# Minibinder design against a Motilibacter DUF5666 domain-containing protein

Target, the DUF5666 domain-containing protein from Motilibacter: MAAAHRRSGTGRVVRWDAHGRTGAVVVDGVPAEVEVPGSAVDAPGGRALEVGELVEVVFEPSEDGPAYVAVRACPTDEGPD

Starting minibinder: NSSSSLKVVGTFKVEHKGRIYEIEILALEGKYLILRAEASNGKLVYQPLRNEKYSKNYTKKDLKKIVLKYKDKMLKYVDEANAQ

Backbone model:
Amino acid sequence: MAAAHRRSGTGRVVRWDAHGRTGAVVVDGVPAEVEVPGSAVDAPGGRALEVGELVEVVFEPSEDGPAYVAVRACPTDEGPD
Amino acid sequence: NSSSSLKVVGTFKVEHKGRIYEIEILALEGKYLILRAEASNGKLVYQPLRNEKYSKNYTKKDLKKIVLKYKDKMLKYVDEANAQ
């Protein structure tokens, strides 16, 4: 079941494609980059993410394509700049 | 895909359970530090360092101190990756 395989953690955006509004984050101890589709972005005002941002990520294994895909990625106000 | 500005700014060998690992310390956007290591099964493991910032003035000794601070946690993540 999807909920049973979901994990969460804090990550840092390492790649962001402004054109496609997709990217990747790295999360403590996760042995792959977590791909972030635009549909997973949950940022104030609907803005895109930026490289270097700290995000809270809910992610799950992917059956096809990347090893992990974000379900939700939300910028954190408490992260350092 | 577009690559971010990740740059390896140091590499440090550590021995762990009879194996040699290279822990890389990377600067993202010249500012944020991330540790990366390859587990013995080839998986790349990351640890973004939220409380550390990179400076171009850092020496190899400065970077080593940061890597050593997080080494045990990084190697724990490597062990977890190897167990998969």

All structures and binding effects described here were predicted by computation, and none was measured experimentally.

## Round 1: P48->R

P48->R came out far behind the starting design in the prediction. In the binder's fourth strand, P48 had rested against target V26 and D28. With arginine, no reliable complex was obtained. A long, charged side chain probably suited the surface around V26 poorly, despite the nearby aspartate.

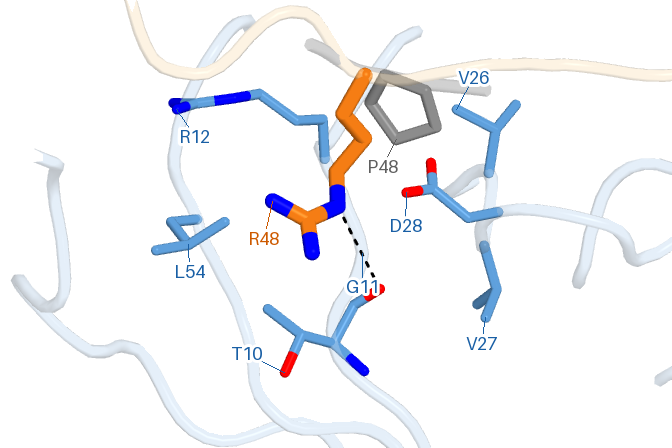
P48->R near target R12, V26 and D28, with the old side chain in gray, the new one in orange and target residues in blue. Throughout, dashed lines are the polar contacts of just the one model drawn; the text counts only contacts that most of the models share.

## Round 2: L28->Y

With L28->Y, binding was predicted to be much worse. L28, in the binder's second strand, had touched target R12, V14 and V51, whereas the tyrosine variant could not be placed with confidence. The larger, rigid ring may not have fitted the space leucine occupied.

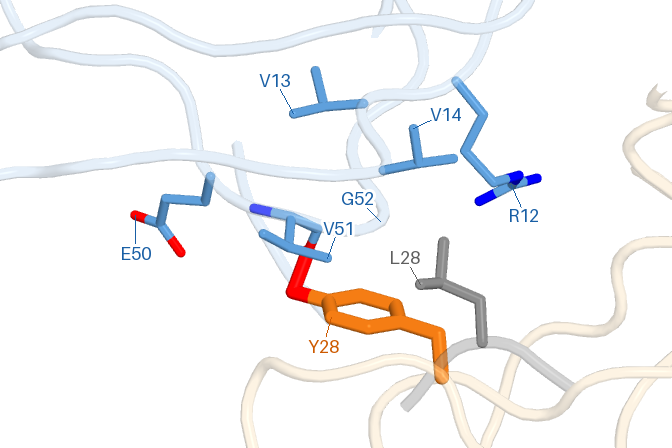
L28->Y with target R12, V14, V51 and G52.

## Round 3: E29->L

E29->L strengthened the modelled interaction, and this design became the parent sequence. Both side chains at this binder loop position lay against target V51, so the likely gain was a nonpolar partner for the valine in place of a carboxylate. Elsewhere, binder Y46 lost touch with target E33.

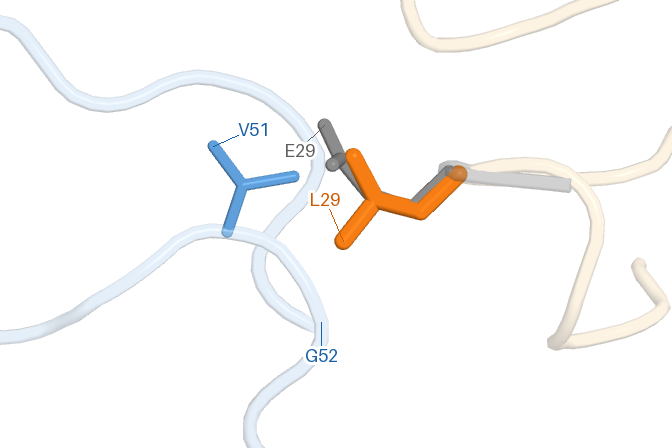
E29->L beside target V51 and G52.

## Round 4: N51->Q

N51->Q left predicted binding essentially unchanged and was not kept. Neither amide at this binder loop position made lasting contact with the target, which probably explains why the extra length mattered little.

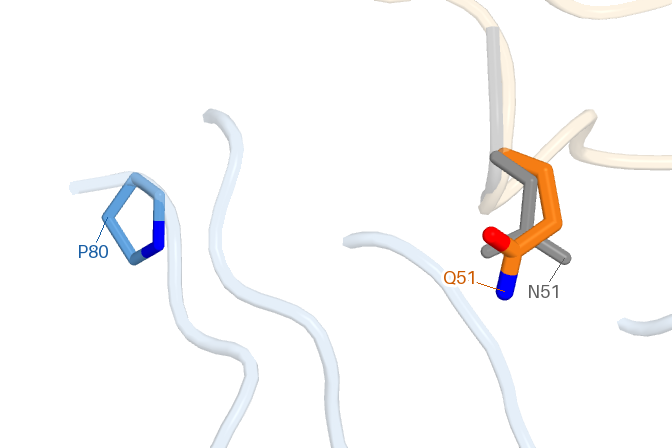
N51->Q with target P80.

## Round 5: Y32->Q

The predicted effect of Y32->Q was strongly negative. Y32, in the binder's third strand, had covered target R12 and G52. Glutamine retained only R12, while binder L28 picked up G52. A broad aromatic face can lie against both an arginine and the exposed backbone of a glycine, and a flexible amide was apparently a poor substitute.

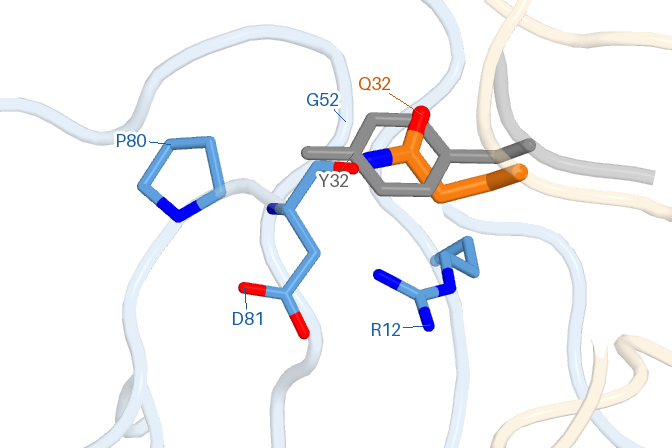
Y32->Q with target R12, G52, P80 and D81.

## Round 6: L29->Q

L29->Q came out behind the parent sequence in the prediction. Glutamine still reached target V51, just as leucine did. Since leucine had also beaten glutamate here, the position seemed to reward a hydrophobic side chain, and lacking a charge was not enough.

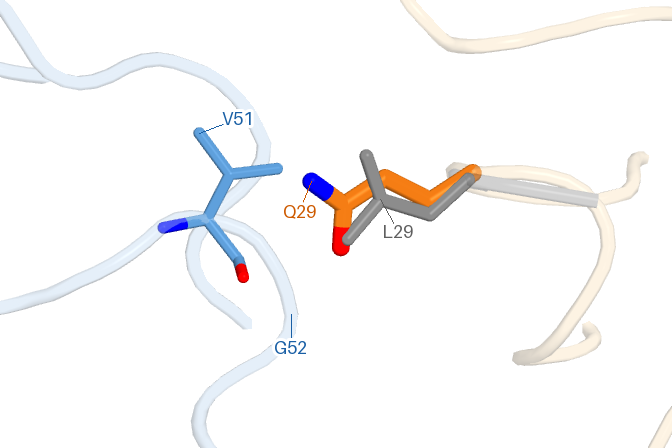
L29->Q beside target V51 and G52.

## Round 7: P48->I

P48->I was predicted to bind better and was carried forward with L29. In the parent sequence, proline had contacted target R12, V26 and D28. Isoleucine sat against target G11 and R12 and made a backbone hydrogen bond to D28. Binder L28 also gained target G52, while binder I34 lost target V26.

Unlike proline, isoleucine has a backbone NH, and its branched shape suits a strand. Arginine also has that NH but had fared badly, so the compact, nonpolar side chain probably mattered too.

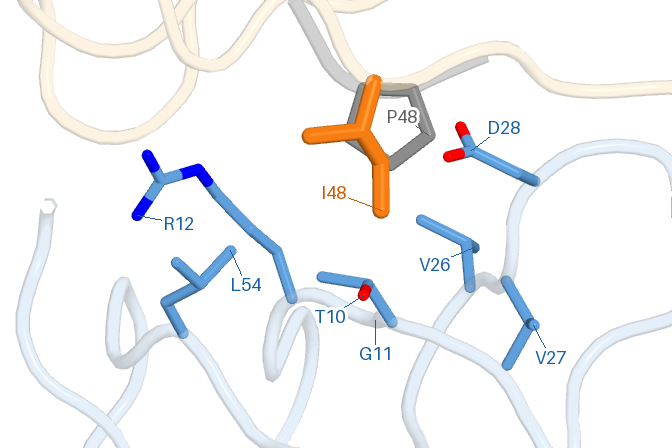
P48->I with target G11, R12, V26 and D28.

## Round 8: L44->F

L44->F came out about level in the prediction, so leucine stayed. Either residue in the binder's fourth strand only grazed target V30, P31 and A32. The added aromatic bulk evidently found little to engage.

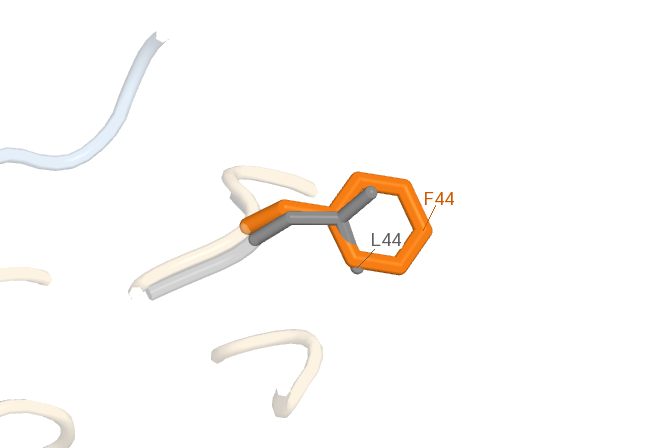
L44->F, with no target residue near enough to be drawn.

## Round 9: Y32->R

Y32->R was expected to hurt binding badly. Where tyrosine had spanned target R12 and G52, arginine gave no dependable binding arrangement. Repulsion from R12 may have contributed, but neutral glutamine had also done poorly, pointing to loss of the ring as the shared problem.

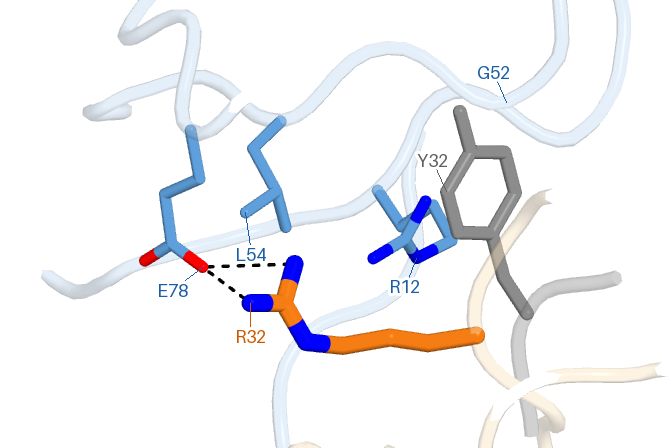
Y32->R with target R12, G52, L54 and E78.

## Round 10: Y46->I

The modelled interaction became much weaker with Y46->I. Like tyrosine, isoleucine in the binder's fourth strand touched target V26 and formed a backbone-to-backbone hydrogen bond with target G29. The differences lay elsewhere: binder L28 lost target V51, and binder K43 and V45 lost target P31.

New bonds to target D28, a salt bridge from binder K73 and a hydrogen bond from binder Y77, did not compensate. The tyrosine ring may have helped seat the binder so that its other nonpolar contacts could form.

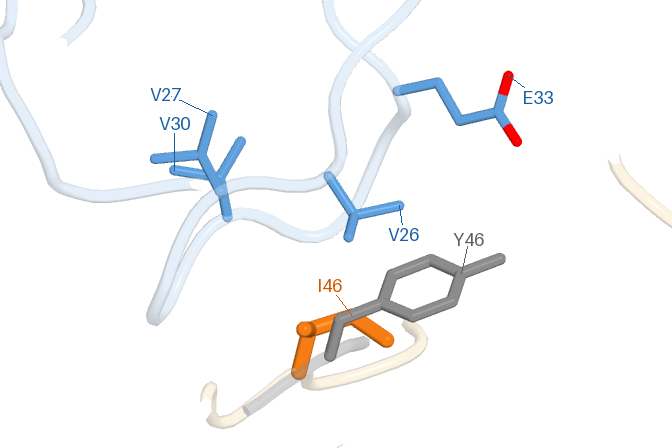
Y46->I with target V26, V27, V30 and E33.

## Round 11: L28->Y/V45->I/Y46->L

L28->Y/V45->I/Y46->L fell far behind in the prediction. In the parent sequence, L28 had met target R12, V14, V51 and G52, V45 had met target G29 and P31, and Y46 had engaged target V26 and G29. The variant gave no trustworthy complex. L28->Y had been very damaging alone and could have sufficed, but the effects of the other two changes could not be separated.

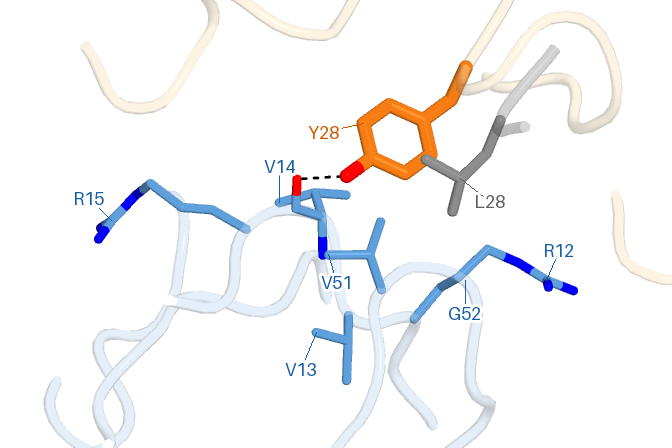
The L28->Y change with target R12, V14, R15, V51 and G52.

## Round 12: S5->N/L6->M/G10->A

S5->N/L6->M/G10->A had a positive predicted effect, and all three changes entered the parent sequence. In the binder's N-terminal loop, S5 had only brushed target V51, whereas asparagine settled against it and hydrogen-bonded to the backbone of target V14. In the first strand, methionine made firm contact with V14, which L6 had scarcely reached. Binder position 10 had no persistent target contact before or after.

Binder S2 also came to lie against V14 and hydrogen-bonded to target R15 and E33, while binder L28 lost target G52. Better anchoring of the N-terminus was a plausible explanation, though no single change could be credited.

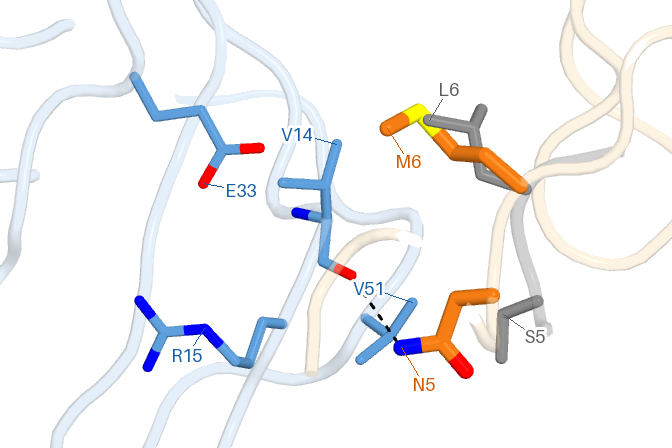
S5->N/L6->M with target V14, R15, E33 and V51.

## Round 13: S2->L

The S2->L variant was predicted to bind worse. Serine's contact with target V14 and its hydrogen bonds to target R15 and E33 disappeared, and leucine found no stable partner. A small hydroxyl can both donate and accept hydrogen bonds, which probably suited this charged spot better than a bulky hydrocarbon.

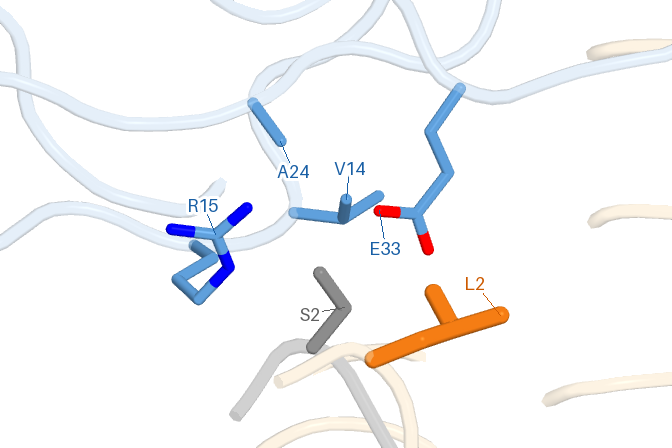
S2->L with target V14, R15, A24 and E33.

## Round 14: Y77->K

Y77->K greatly weakened the modelled interaction. From the binder's helix, Y77 had lain across target D28 and G29. Lysine stayed against D28 and formed a salt bridge with it, but lost G29. Binder R50 gained target L54, while binder S2 lost its bond to target R15 and binder V45 lost target P31. An exposed ion pair was apparently worth less than a ring covering this loop.

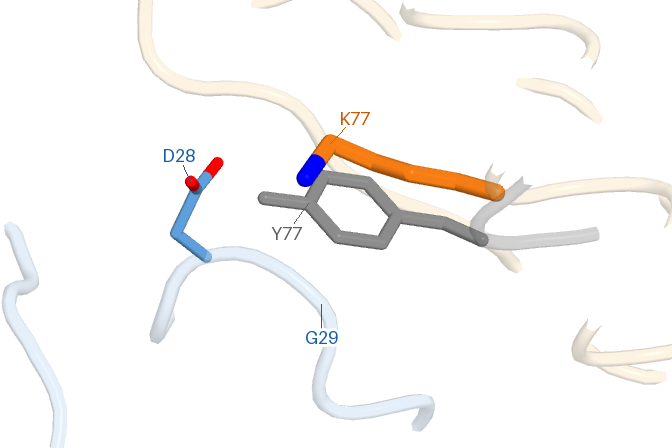
Y77->K beside target D28 and G29.

## Round 15: Y77->R

For Y77->R, the predicted effect was large and negative. Arginine preserved tyrosine's contacts with target D28 and G29 and added a salt bridge to D28. However, the shifts at binder S2, V45 and R50 seen with lysine recurred, binder L28 lost target V51, and binder K53 came close to the like-charged target R12. Both basic residues seemed to unsettle the wider interface that tyrosine supported.

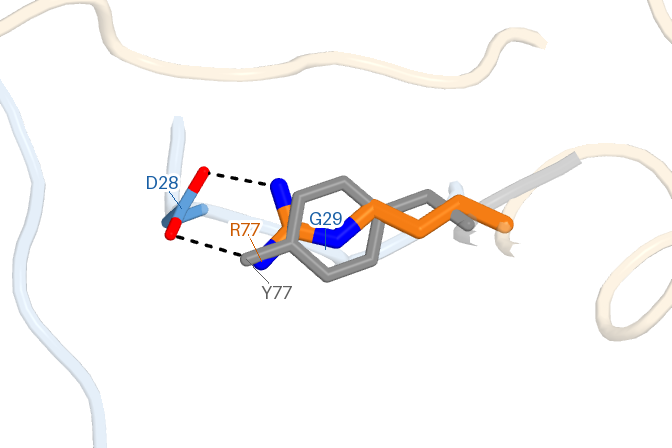
Y77->R beside target D28 and G29.

## Round 16: I34->F

I34->F was predicted to bind far worse. I34, in the binder's third strand, touched target V26 in the parent sequence, and phenylalanine extended that contact to target R12 and V14. Meanwhile, binder S2 lost V14 and its hydrogen bond to target E33. The ring may have crowded the interface, so touching more of the target did not mean a better fit.

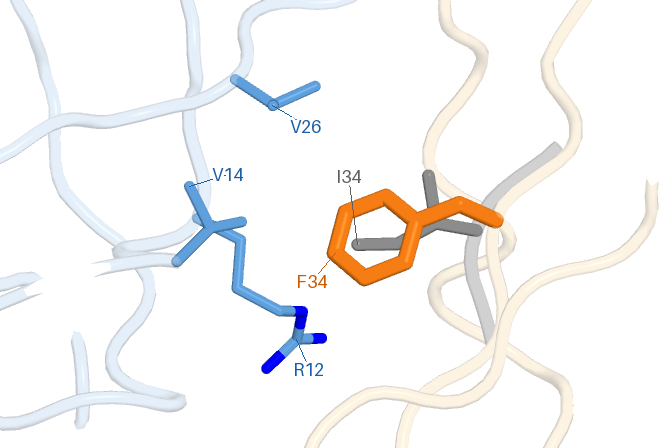
I34->F with target R12, V14 and V26.

## Round 17: Y46->M

Y46->M was expected to hurt binding. Methionine kept tyrosine's contact with target V26 and the backbone hydrogen bond with target G29. Binder R50 gained target L54, but binder S2 lost its bond to target R15 and binder V45 lost target P31. The penalty was milder than with isoleucine, perhaps because a longer, flexible chain better imitated the ring's reach.

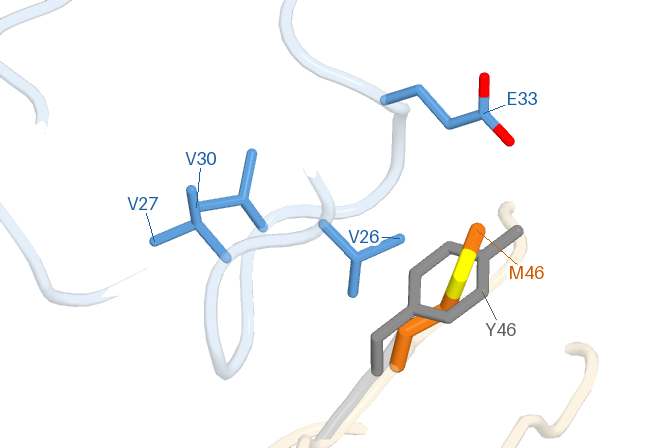
Y46->M with target V26, V27, V30 and E33.

## Round 18: M6->L/I34->V/L44->A

With M6->L/I34->V/L44->A, the modelled interaction got weaker. Leucine at binder position 6 still met target V14, but the shorter valine at 34 hardly reached target V26. Alanine at 44 remained as marginal to target V30, P31 and A32 as leucine had been. Binder S2 lost its hold on target V14, R15 and E33. Looser packing and a released N-terminus were plausible causes, but the changes were not tested separately.

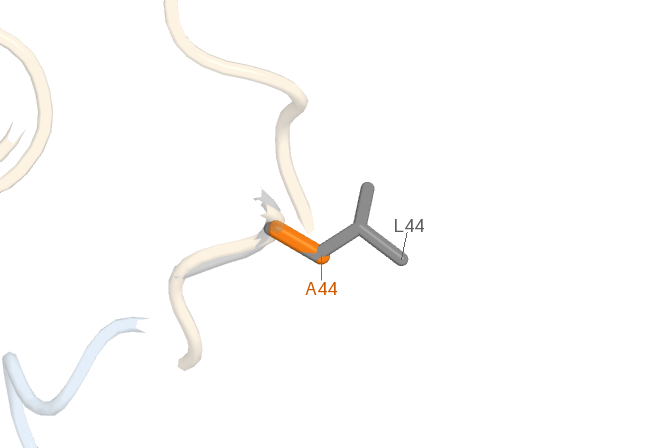
The L44->A change, with no target residue close enough to be shown.

## The best design

The best design came from round 12 and carried S5->N/L6->M/G10->A/E29->L/P48->I. It was predicted to bind far better than the starting design, with a confidently modelled interface.

Final sequence: NSSSNMKVVATFKVEHKGRIYEIEILALLGKYLILRAEASNGKLVYQILRNEKYSKNYTKKDLKKIVLKYKDKMLKYVDEANAQ

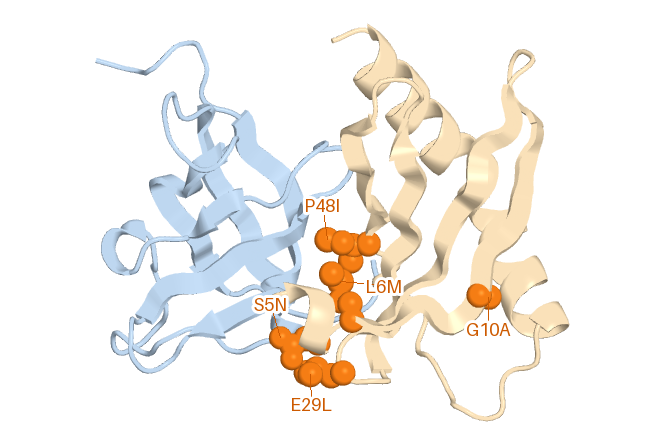
The whole final complex, with the target in pale blue, the binder in pale orange and side chains that differ from the start as orange spheres.

## What this target wants from a binder

The predictions favored closely fitted nonpolar side chains over target V14, V26 and V51 and alongside R12. On the binder, that meant leucine at 28 and 29 and isoleucine at 34 and 48, with V45, K43 and A81 resting against target P31. Tyrosine was preferred to every replacement tried at binder position 32, over target R12 and G52, at 46, against target V26, and at 77, across target D28 and G29.

Hydrogen bonds complemented this packing. The backbones of binder Y46 and I48 engaged target G29 and D28, and binder R50 reached the backbone of target D77. At the binder's N-terminus, the predictions favored a small polar residue at 2 for target R15 and E33, with N5 and M6 beside target V14 supported only as part of a combined change. Binder positions 44 and 51 offered little leverage in the single changes tried.

The predictions argued against aromatic bulk at binder positions 28 and 34, polar side chains at 29, arginine at 32 or 48, and trading Y77 for a salt bridge to target D28.